Client: The target is a core-binding (CB) domain-containing protein from Bacillaceae, numbered sequentially here like the binder: MNFHHAIDEFLLYLQVEKNYAANTLTGYAYDLKSLEQFLLAHNRPLDVSQLQTSTIRRFIQDQVLQHKISPKTVHRRISCLHSFSNFCLHEKLIETVYIHPSTLIINAFII
The starting binder is a nanobody: DVQLVESGGGLVQPGGSLRLSCAASESSYLHHERAWYRQGPGEQRELVAVIFYGGMTSYADSVKGRFTISRDNAKNMVYLLMSNLRPEDTAVYYCNRGEDGPWGQGTQVTVSS

Predicted starting complex, target first:
């Protein structure tokens, strides 16, 4: 599924079914846009198939090393991607959730 | 870089209305999330309203039912229609995408008798 359509459906789901506040929805949209920009910059498809541990680990490393994001921002982006991956699994867009927040957080800070 | 210019602020009586405008310098910006923030005296900047890529909107609880965010793709504009304004809405209003932008000068809204 196209990445933009999946993001739109995810944000709508969070608003309607989870009643997420505007600040959380806006932050998650920004987190997912940052991943989109990473995929484009590395000539990767804008597709939910990119929700894999190796891809997400490289994204988080890029954010920490090149964009110098704070540990708090790292945690939010990992939480967003985990929530998004679970949504995609629920909608049958992917076969399994590869993203494990504690593993990704540890790897980001080791670097 | 996209330049965002806020306008439409002013002095208004309680219960009044204003429409704020946010002009973007590039048409490709039409497909990005657009948001309005405000900052009152001595306060931190807070999110007021957002319109997402797909057209979904969301609002801070303090403005739900009174404010409406919209966009005009033909004019590359985003608007904030503010109705039933209260003194508590007095602030500088900024349009931006997320909290980590370059921020413009904003537009002052003052709600006073």
């Amino acid at each position: 599924m196209n990445f933009h359509h999946a993001i739109d459906e995810f944000l709508l789901y969070l608003q309607v079914e989870k009643n997420y506040a505007a600040n959380t929805l806006t932050g998650y949209a920004y987190d997912l846009k940052s991943l989109e920009q990473f995929l484009l910059a590395h000539n990767r498809p804008l597709d939910v198939s990119q929700l894999q541990t190796s891809t997400i680990r490289r994204f988080i490393q890029d954010q920490v090393l090149q964009h110098k994001i704070s540990p708090k921002t790292v945690h939010r982006r990992i939480s967003c991607l985990h929530s998004f991956s679970n949504f995609c699994l629920h909608e049958k867009l992917i076969e399994t959730v590869y993203i494990h927040p504690s593993t990704l957080i540890i790897n980001a800070f080791i670097i | 870089d996209v330049q965002l210019v806020e306008s439409g602020g002013g002095l208004v009586q309680p219960g009044g209305s204003l429409r704020l405008s946010c002009a973007a310098s590039e048409s490709s910006y039409l497909h990005h999330e657009r948001a309005w923030y405000r900052q009152g005296p001595g306060e931190q900047r807070e999110l007021v309203a957002v319109i997402f890529y797909g057209g979904m909107t969301s609002y801070a609880d303090s403005v739900k039912g009174r404010f409406t965010i919209s966009r005009d793709n033909a004019k590359n504009m985003v608007y904030l229609l503010m109705s039933n304004l209260r003194p508590e809405d007095t602030a500088v209003y900024y349009c931006n995408r997320g909290e980590d932008g370059p921020w413009g000068q904003g537009t002052q809204v003052t709600v006073s008798s």
Every structure and every binding effect discussed here comes from computation; none has been measured.

Client: The first mutant carries two replacements in CDR2, glycine 54 to serine and serine 58 to tyrosine. In the template, Gly54 just grazes the target's Asp8, and Ser58 sits against the target's Ala22. How does the pair fare?

Consultant: It is far inferior by the score, so the template stays as it is. The model finds no reliable placement for either new side chain. Tyrosine is much bulkier than serine and may crowd the small Ala22, but the two replacements came together and neither can be blamed alone.

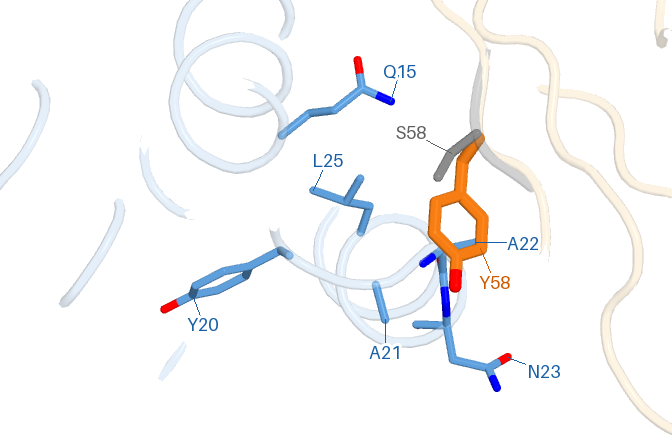
Binder serine 58 to tyrosine, old side chain gray and new one orange, laid onto the earlier pose beside target residues Gln15, Ala22 and Leu25 in blue. Throughout, dashed lines are the polar contacts of just the one model drawn; some don't hold up in repeat predictions, and the text doesn't count them.

Client: Next, glutamate 33 to lysine in CDR1 with tyrosine 53 to glycine in CDR2. Glu33 lies against the target's Ala29, and Tyr53 covers the target's His4. What happens to binding?

Consultant: This mutant is predicted to weaken binding greatly, and the template is kept. Neither new residue gets a dependable position in the model. Glycine has no side chain with which to replace tyrosine's cover over His4, which may be part of the loss; the share due to Lys33 is unknown.

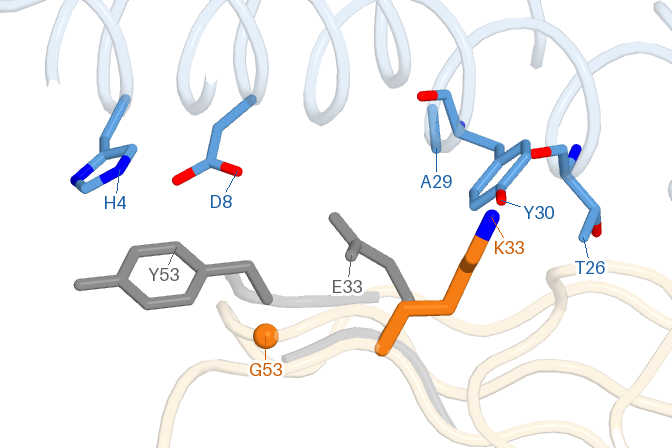
Binder glutamate 33 to lysine and tyrosine 53 to glycine, laid onto the earlier pose near target residues His4, Asp8, Ala29 and Tyr30.

Client: Now glycine 54 to lysine, again with serine 58 to tyrosine. The old contacts are the same: Gly54 brushes the target's Asp8, and Ser58 rests on the target's Ala22. Does a positive charge near Asp8 change the picture?

Consultant: By the score this mutant, too, is much inferior, and the template does not change. Lysine could in principle attract the acidic Asp8, yet the model gives no trustworthy pose in which to see it. Since Tyr58 is present again, the effect of Lys54 itself stays hidden.

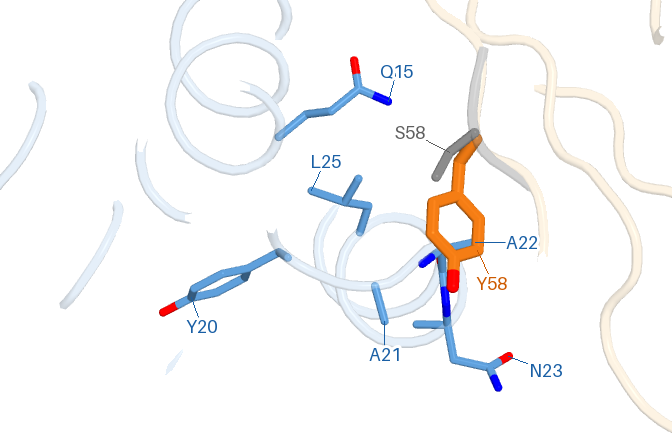
Binder serine 58 to tyrosine, laid onto the earlier pose, with target residues Gln15, Ala21, Ala22 and Leu25.

Client: Here is a single replacement in CDR2: tyrosine 53 to glutamine. The tyrosine sits over the target's His4. What does glutamine do there?

Consultant: The modelled interaction gets stronger, and this mutant becomes the new template. The contact with His4 gives way to a hydrogen bond between Gln53 and the target's Asp8. A polar, uncharged side chain probably suits this acidic neighbour better than a large aromatic ring.

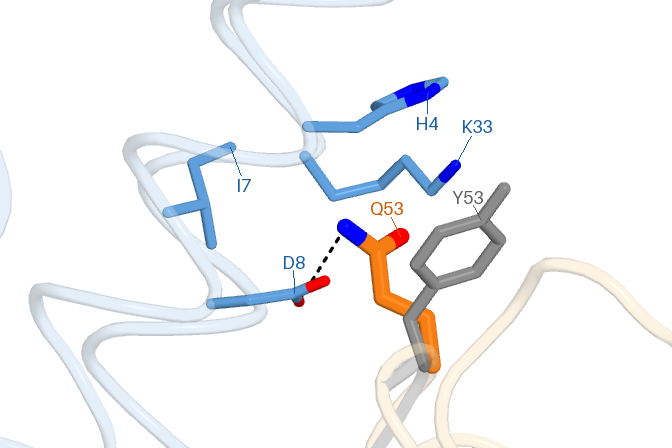
Binder tyrosine 53 to glutamine, near target residues His4, Asp8 and Lys33.

Client: On that template, two CDR1 replacements: tyrosine 29 to phenylalanine and glutamate 33 to isoleucine. Tyr29 has no lasting contact with the target, while Glu33 only skims the target's Ala29 and Tyr30. Better or worse?

Consultant: Superior by the score, so both replacements are carried forward. Phe29 still makes no steady contact, whereas Ile33 now nestles against Ala29. A likely reason is that a nonpolar side chain fits beside alanine better than a charged one, though the pair was not separated.

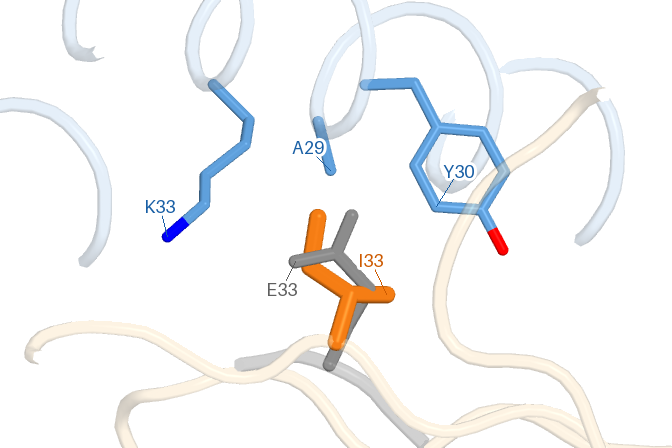
Binder glutamate 33 to isoleucine, with target residues Ala29, Tyr30 and Lys33.

Client: The next mutant combines leucine 30 to glutamine in CDR1 with serine 58 to methionine in CDR2. Leu30 has a marginal contact with the target's Leu40; Ser58 is still against the target's Ala22. What is the effect?

Consultant: It is predicted to weaken binding, and the template remains. Met58 reaches the target's Gln15, Ala22 and Leu25, and the binder's Ile33 gains Thr26, but Gln30 has no steady contact. The hydrogen bond from the backbone of the binder's Thr57 to Gln15 disappears. Perhaps the extra nonpolar contact does not repay that loss; the two replacements cannot be told apart.

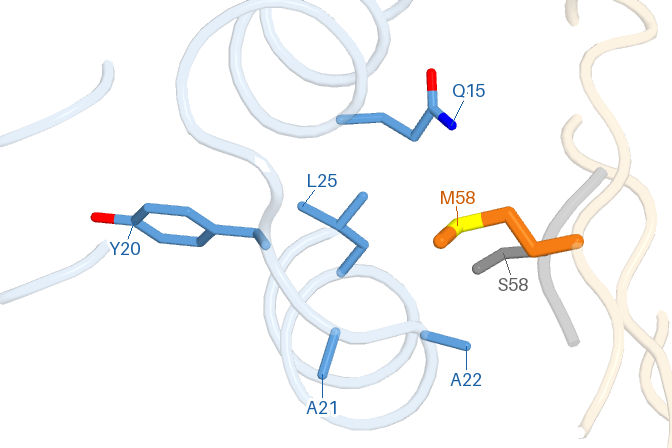
Binder serine 58 to methionine, beside target residues Gln15, Ala22 and Leu25.

Client: Back in CDR1, histidine 31 to phenylalanine is paired with isoleucine 33 to tyrosine. His31 lightly meets the target's Lys33, and Ile33 is pressed to the target's Ala29. Does more aromatic surface help?

Consultant: Not in the predictions: the modelled interaction becomes much weaker, and the template holds. Neither aromatic residue is placed reliably. Tyrosine is larger and more polar than isoleucine, so it may suit the spot by Ala29 less well, but Phe31 could equally contribute.

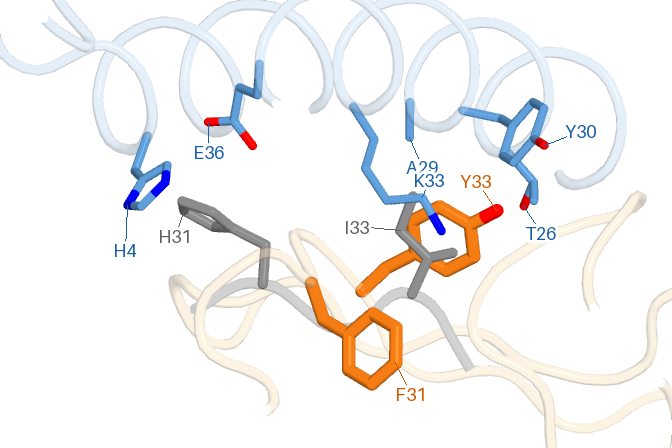
Binder histidine 31 to phenylalanine and isoleucine 33 to tyrosine, around target residues Ala29, Tyr30, Lys33 and Glu36.

Client: Consider serine 58 to leucine in CDR2 together with glycine 98 to serine in CDR3. Ser58 touches the target's Ala22, and Gly98 comes just within reach of the target's Tyr30. How does this mutant compare?

Consultant: The template is kept, because this mutant scores as far inferior. No pose is firm enough to show what Leu58 or Ser98 touches. Both new side chains are bulkier than the old ones and may strain a close fit, though which matters more is open.

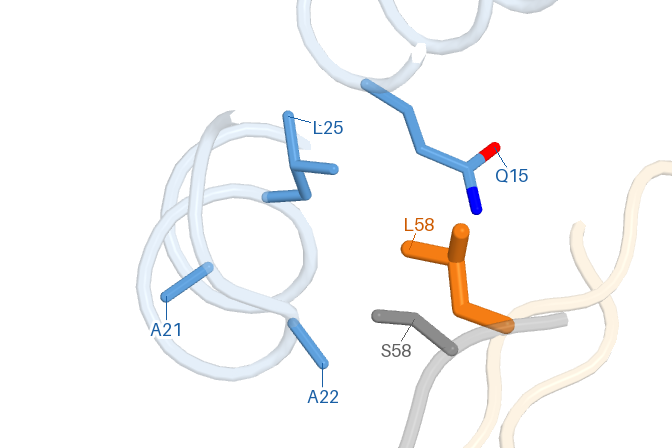
Binder serine 58 to leucine, with target residues Gln15, Ala21, Ala22 and Leu25.

Client: The same two positions again, with serine 58 to glycine and glycine 98 to tyrosine. As before, Ser58 borders the target's Ala22 and Gly98 slightly meets the target's Tyr30. Does removing one side chain and adding another work?

Consultant: Binding is predicted to weaken greatly, which leaves the template in place. The model commits to no position for either residue. Gly58 gives up the serine side chain beside Ala22, while Tyr98 adds a large ring near Tyr30; either could be responsible.

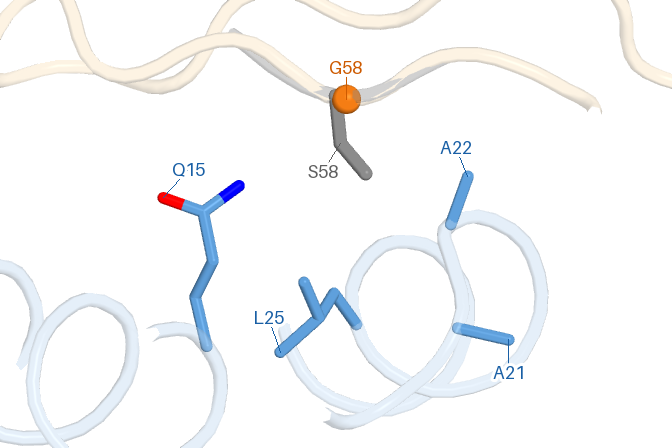
Binder serine 58 to glycine, laid onto the earlier pose, near target residues Gln15, Ala22 and Leu25.

Client: A single CDR3 replacement now: glutamate 99 to glutamine. Glu99 lies along the target's Tyr30 and forms a salt bridge with the target's Arg76. What does losing the charge do?

Consultant: The modelled interaction gets weaker, and the template keeps its glutamate. Gln99 still lies along Tyr30, but the salt bridge is gone. Glutamine is nearly the same size as glutamate, so the missing negative charge opposite Arg76 is the likely reason.

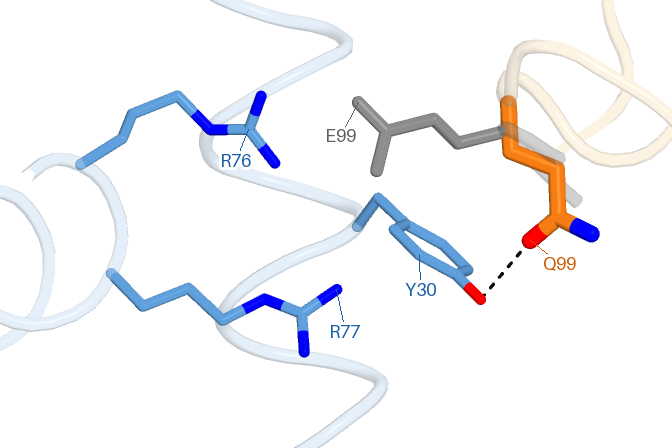
Binder glutamate 99 to glutamine, beside target residues Tyr30, Arg76 and Arg77.

Client: What about moving the acid by one place, with glycine 98 to glutamate and glutamate 99 to isoleucine? Gly98 makes slight contact with the target's Tyr30, and Glu99 holds both Tyr30 and the salt bridge with the target's Arg76.

Consultant: This mutant is inferior by a wide margin in the score, so the template stands. Its new contacts cannot be read with any assurance. Isoleucine cannot pair with Arg76, and Glu98 apparently does not make up for that, although the two effects are not separated.

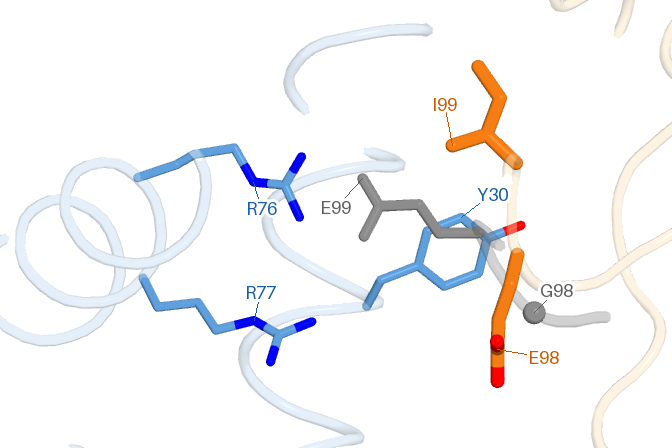
Binder glycine 98 to glutamate and glutamate 99 to isoleucine, laid onto the earlier pose near target residues Tyr30, Arg76 and Arg77.

Client: Serine 58 to threonine is on its own this time. The serine is next to the target's Ala22, and threonine adds only one methyl group. Is that tolerated?

Consultant: Even this small replacement is predicted to weaken binding greatly, and serine remains in the template. Thr58 keeps Ala22 and adds the target's Leu25, so the contacts do not explain the drop. Unlike the earlier pairs, this result belongs to position 58 alone.

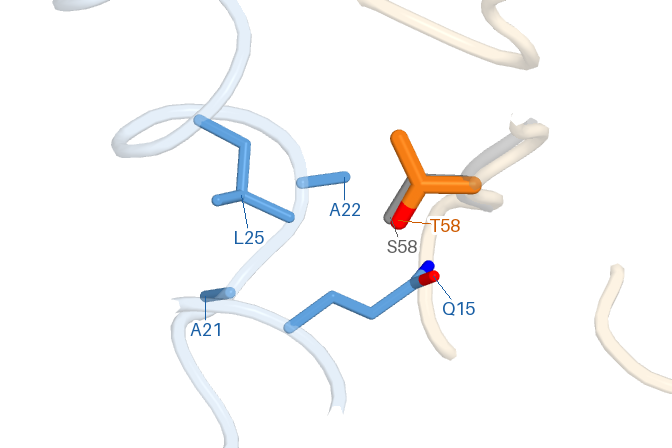
Binder serine 58 to threonine, with target residues Gln15, Ala22 and Leu25.

Client: Then phenylalanine 52 to tyrosine and serine 58 to isoleucine, both in CDR2. Phe52 fills a patch formed by the target's Leu11, Leu25, Thr26 and Ala29; Ser58 adjoins the target's Ala22. What is the result?

Consultant: The modelled interaction is much weaker, and the template is unchanged. Neither residue has a settled position. Tyrosine brings a polar hydroxyl group to a largely nonpolar patch, which may be unwelcome, but Ile58 clouds the reading.

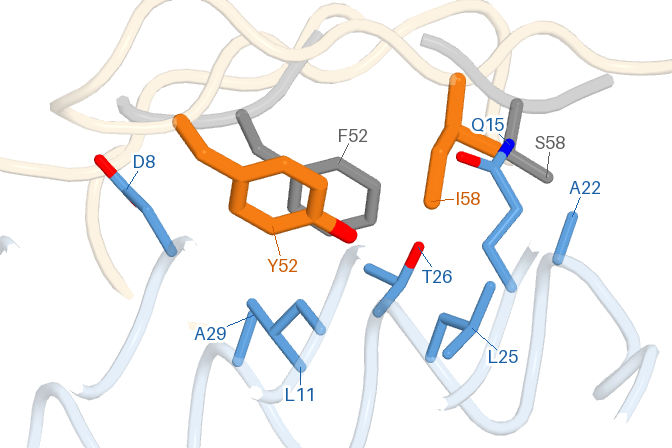
Binder phenylalanine 52 to tyrosine and serine 58 to isoleucine, around target residues Leu11, Ala22, Leu25, Thr26 and Ala29.

Client: Another CDR2 pair: phenylalanine 52 to leucine with serine 58 to threonine. The old contacts are again the target's Leu11, Leu25, Thr26 and Ala29 for Phe52, and the target's Ala22 for Ser58. Does a nonpolar but nonaromatic residue serve at 52?

Consultant: This pair is far inferior by the score, and the template is retained. The model offers no pose worth interpreting. Thr58 alone already comes with a large predicted loss, so this mutant says little about Leu52.

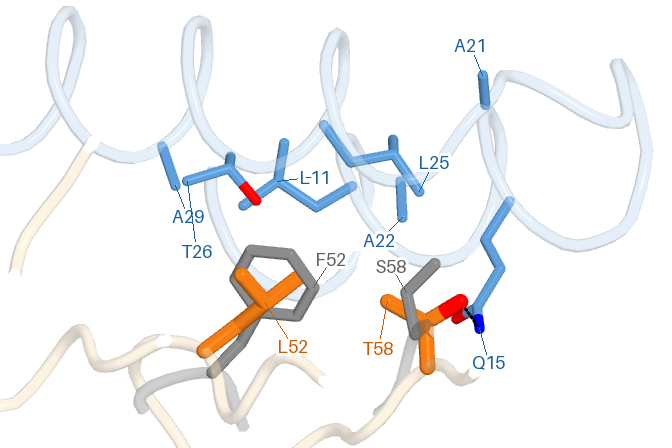
Binder phenylalanine 52 to leucine and serine 58 to threonine, near target residues Leu11, Ala22, Leu25 and Ala29.

Client: So take phenylalanine 52 to leucine by itself, with Ser58 intact. The ring still spans the target's Leu11, Leu25, Thr26 and Ala29. What changes?

Consultant: Binding is predicted to weaken greatly here as well, so Phe52 stays in the template. Leu52 has no dependable placement. Leucine is nonpolar too, but it is smaller and lacks the flat ring, and it probably fills the patch less well.

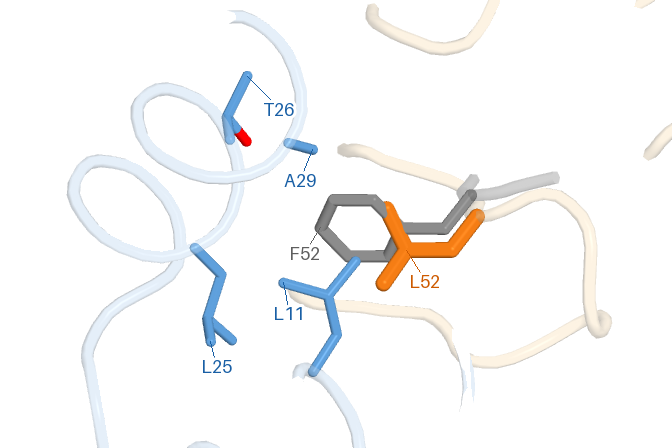
Binder phenylalanine 52 to leucine, laid onto the earlier pose over target residues Leu11, Leu25, Thr26 and Ala29.

Client: Two like-for-like replacements follow: leucine 30 to isoleucine in CDR1 and methionine 56 to leucine in CDR2. Leu30 has a faint contact with the target's Leu40, and Met56 sits among the target's Leu11, Leu12 and Gln15. Does such a small change register?

Consultant: It does: the mutant is superior by the score and becomes the template. Leu56 keeps all three of Met56's neighbours, while Ile30 has no steady contact. The contacts therefore do not explain the gain, and it cannot be assigned to either replacement.

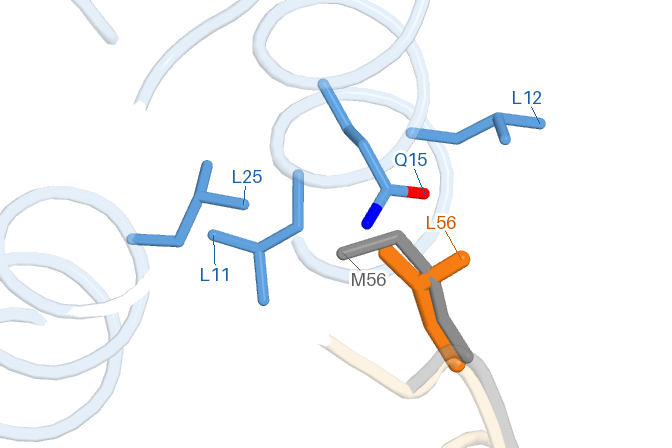
Binder methionine 56 to leucine, among target residues Leu11, Leu12, Gln15 and Leu25.

Client: Finally for this template, isoleucine 33 to tyrosine and glycine 54 to arginine. Ile33 lies against the target's Ala29 and Tyr30, and Gly54 barely meets the target's Asp8. Can arginine exploit the acidic side chains nearby?

Consultant: It does so in the model, yet the mutant is predicted to bind much more weakly, and the template is kept. Arg54 contacts Asp8 and Glu9 and forms a salt bridge with Glu9, while Tyr33 meets Thr26 and Ala29. But the whole pose shifts: the binder's Phe52 loses Thr26 and Ala29, and its Gln53 loses a hydrogen bond to the target's Lys33. New contacts from the binder's Ile30 and His32 accompany the shift. The new charge pair probably does not compensate for the disturbed centre.

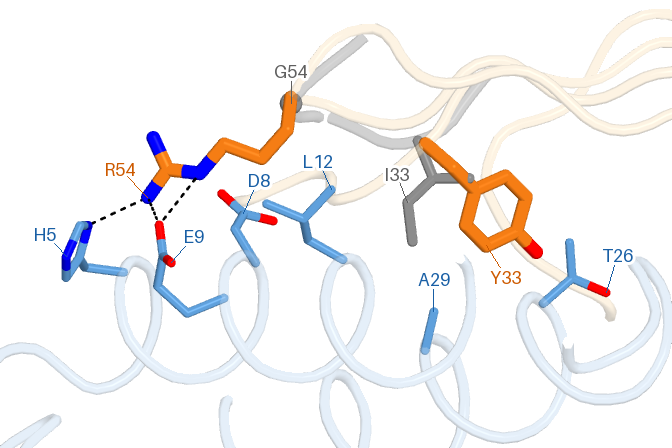
Binder isoleucine 33 to tyrosine and glycine 54 to arginine, with the old binder laid onto the new pose, near target residues Asp8, Glu9, Thr26 and Ala29.

Client: Which design is the overall best, then?

Consultant: It is the template that carries Phe29, Ile30, Ile33, Gln53 and Leu56, and it is predicted to bind far better than the starting design: DVQLVESGGGLVQPGGSLRLSCAASESSFIHHIRAWYRQGPGEQRELVAVIFQGGLTSYADSVKGRFTISRDNAKNMVYLLMSNLRPEDTAVYYCNRGEDGPWGQGTQVTVSS

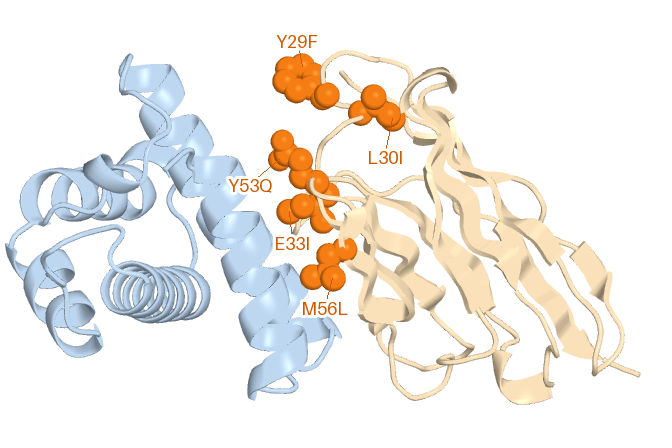
The whole final complex, target pale blue and binder pale orange, with the side chains that differ from the start shown as orange spheres.

Client: What does this target want from a binder?

Consultant: The predictions favor a nonpolar centre with polar contacts around it. Phe52 is the core, set against the target's Leu11, Leu25, Thr26 and Ala29. Keep the aromatic ring: leucine alone costs a lot, while tyrosine was tried only alongside another replacement.

Beside it, position 33 favors a nonpolar, nonaromatic side chain such as isoleucine, next to the target's Ala29 and Tyr30. Lysine and tyrosine both appear in much weaker mutants, though always with partners. Position 56 accepts a flexible nonpolar residue, with leucine or methionine against the target's Leu11, Leu12 and Gln15.

At 53, glutamine is favored over tyrosine. Its modelled hydrogen bond goes to the target's Asp8 at first and to Lys33 in the final design, so the partner is less certain than the preference for a polar side chain.

Position 58 calls for serine by the target's Ala22. Threonine alone is much worse, and no other residue tried there helps, whether larger or smaller, though those came in pairs. Nearby, the backbone of Thr57 bonds to the target's Gln15, and the framework's Leu47 covers Ala22 and Asn23; neither position was varied.

In CDR3, keep the negative charge of Glu99, which faces the target's Arg76 and Arg77 and also lies along Tyr30. Avoid neutral residues there. Leave Gly54 and Gly98 alone as a cautious default: every mutant that changes them is predicted to be much weaker, but none tests either one by itself.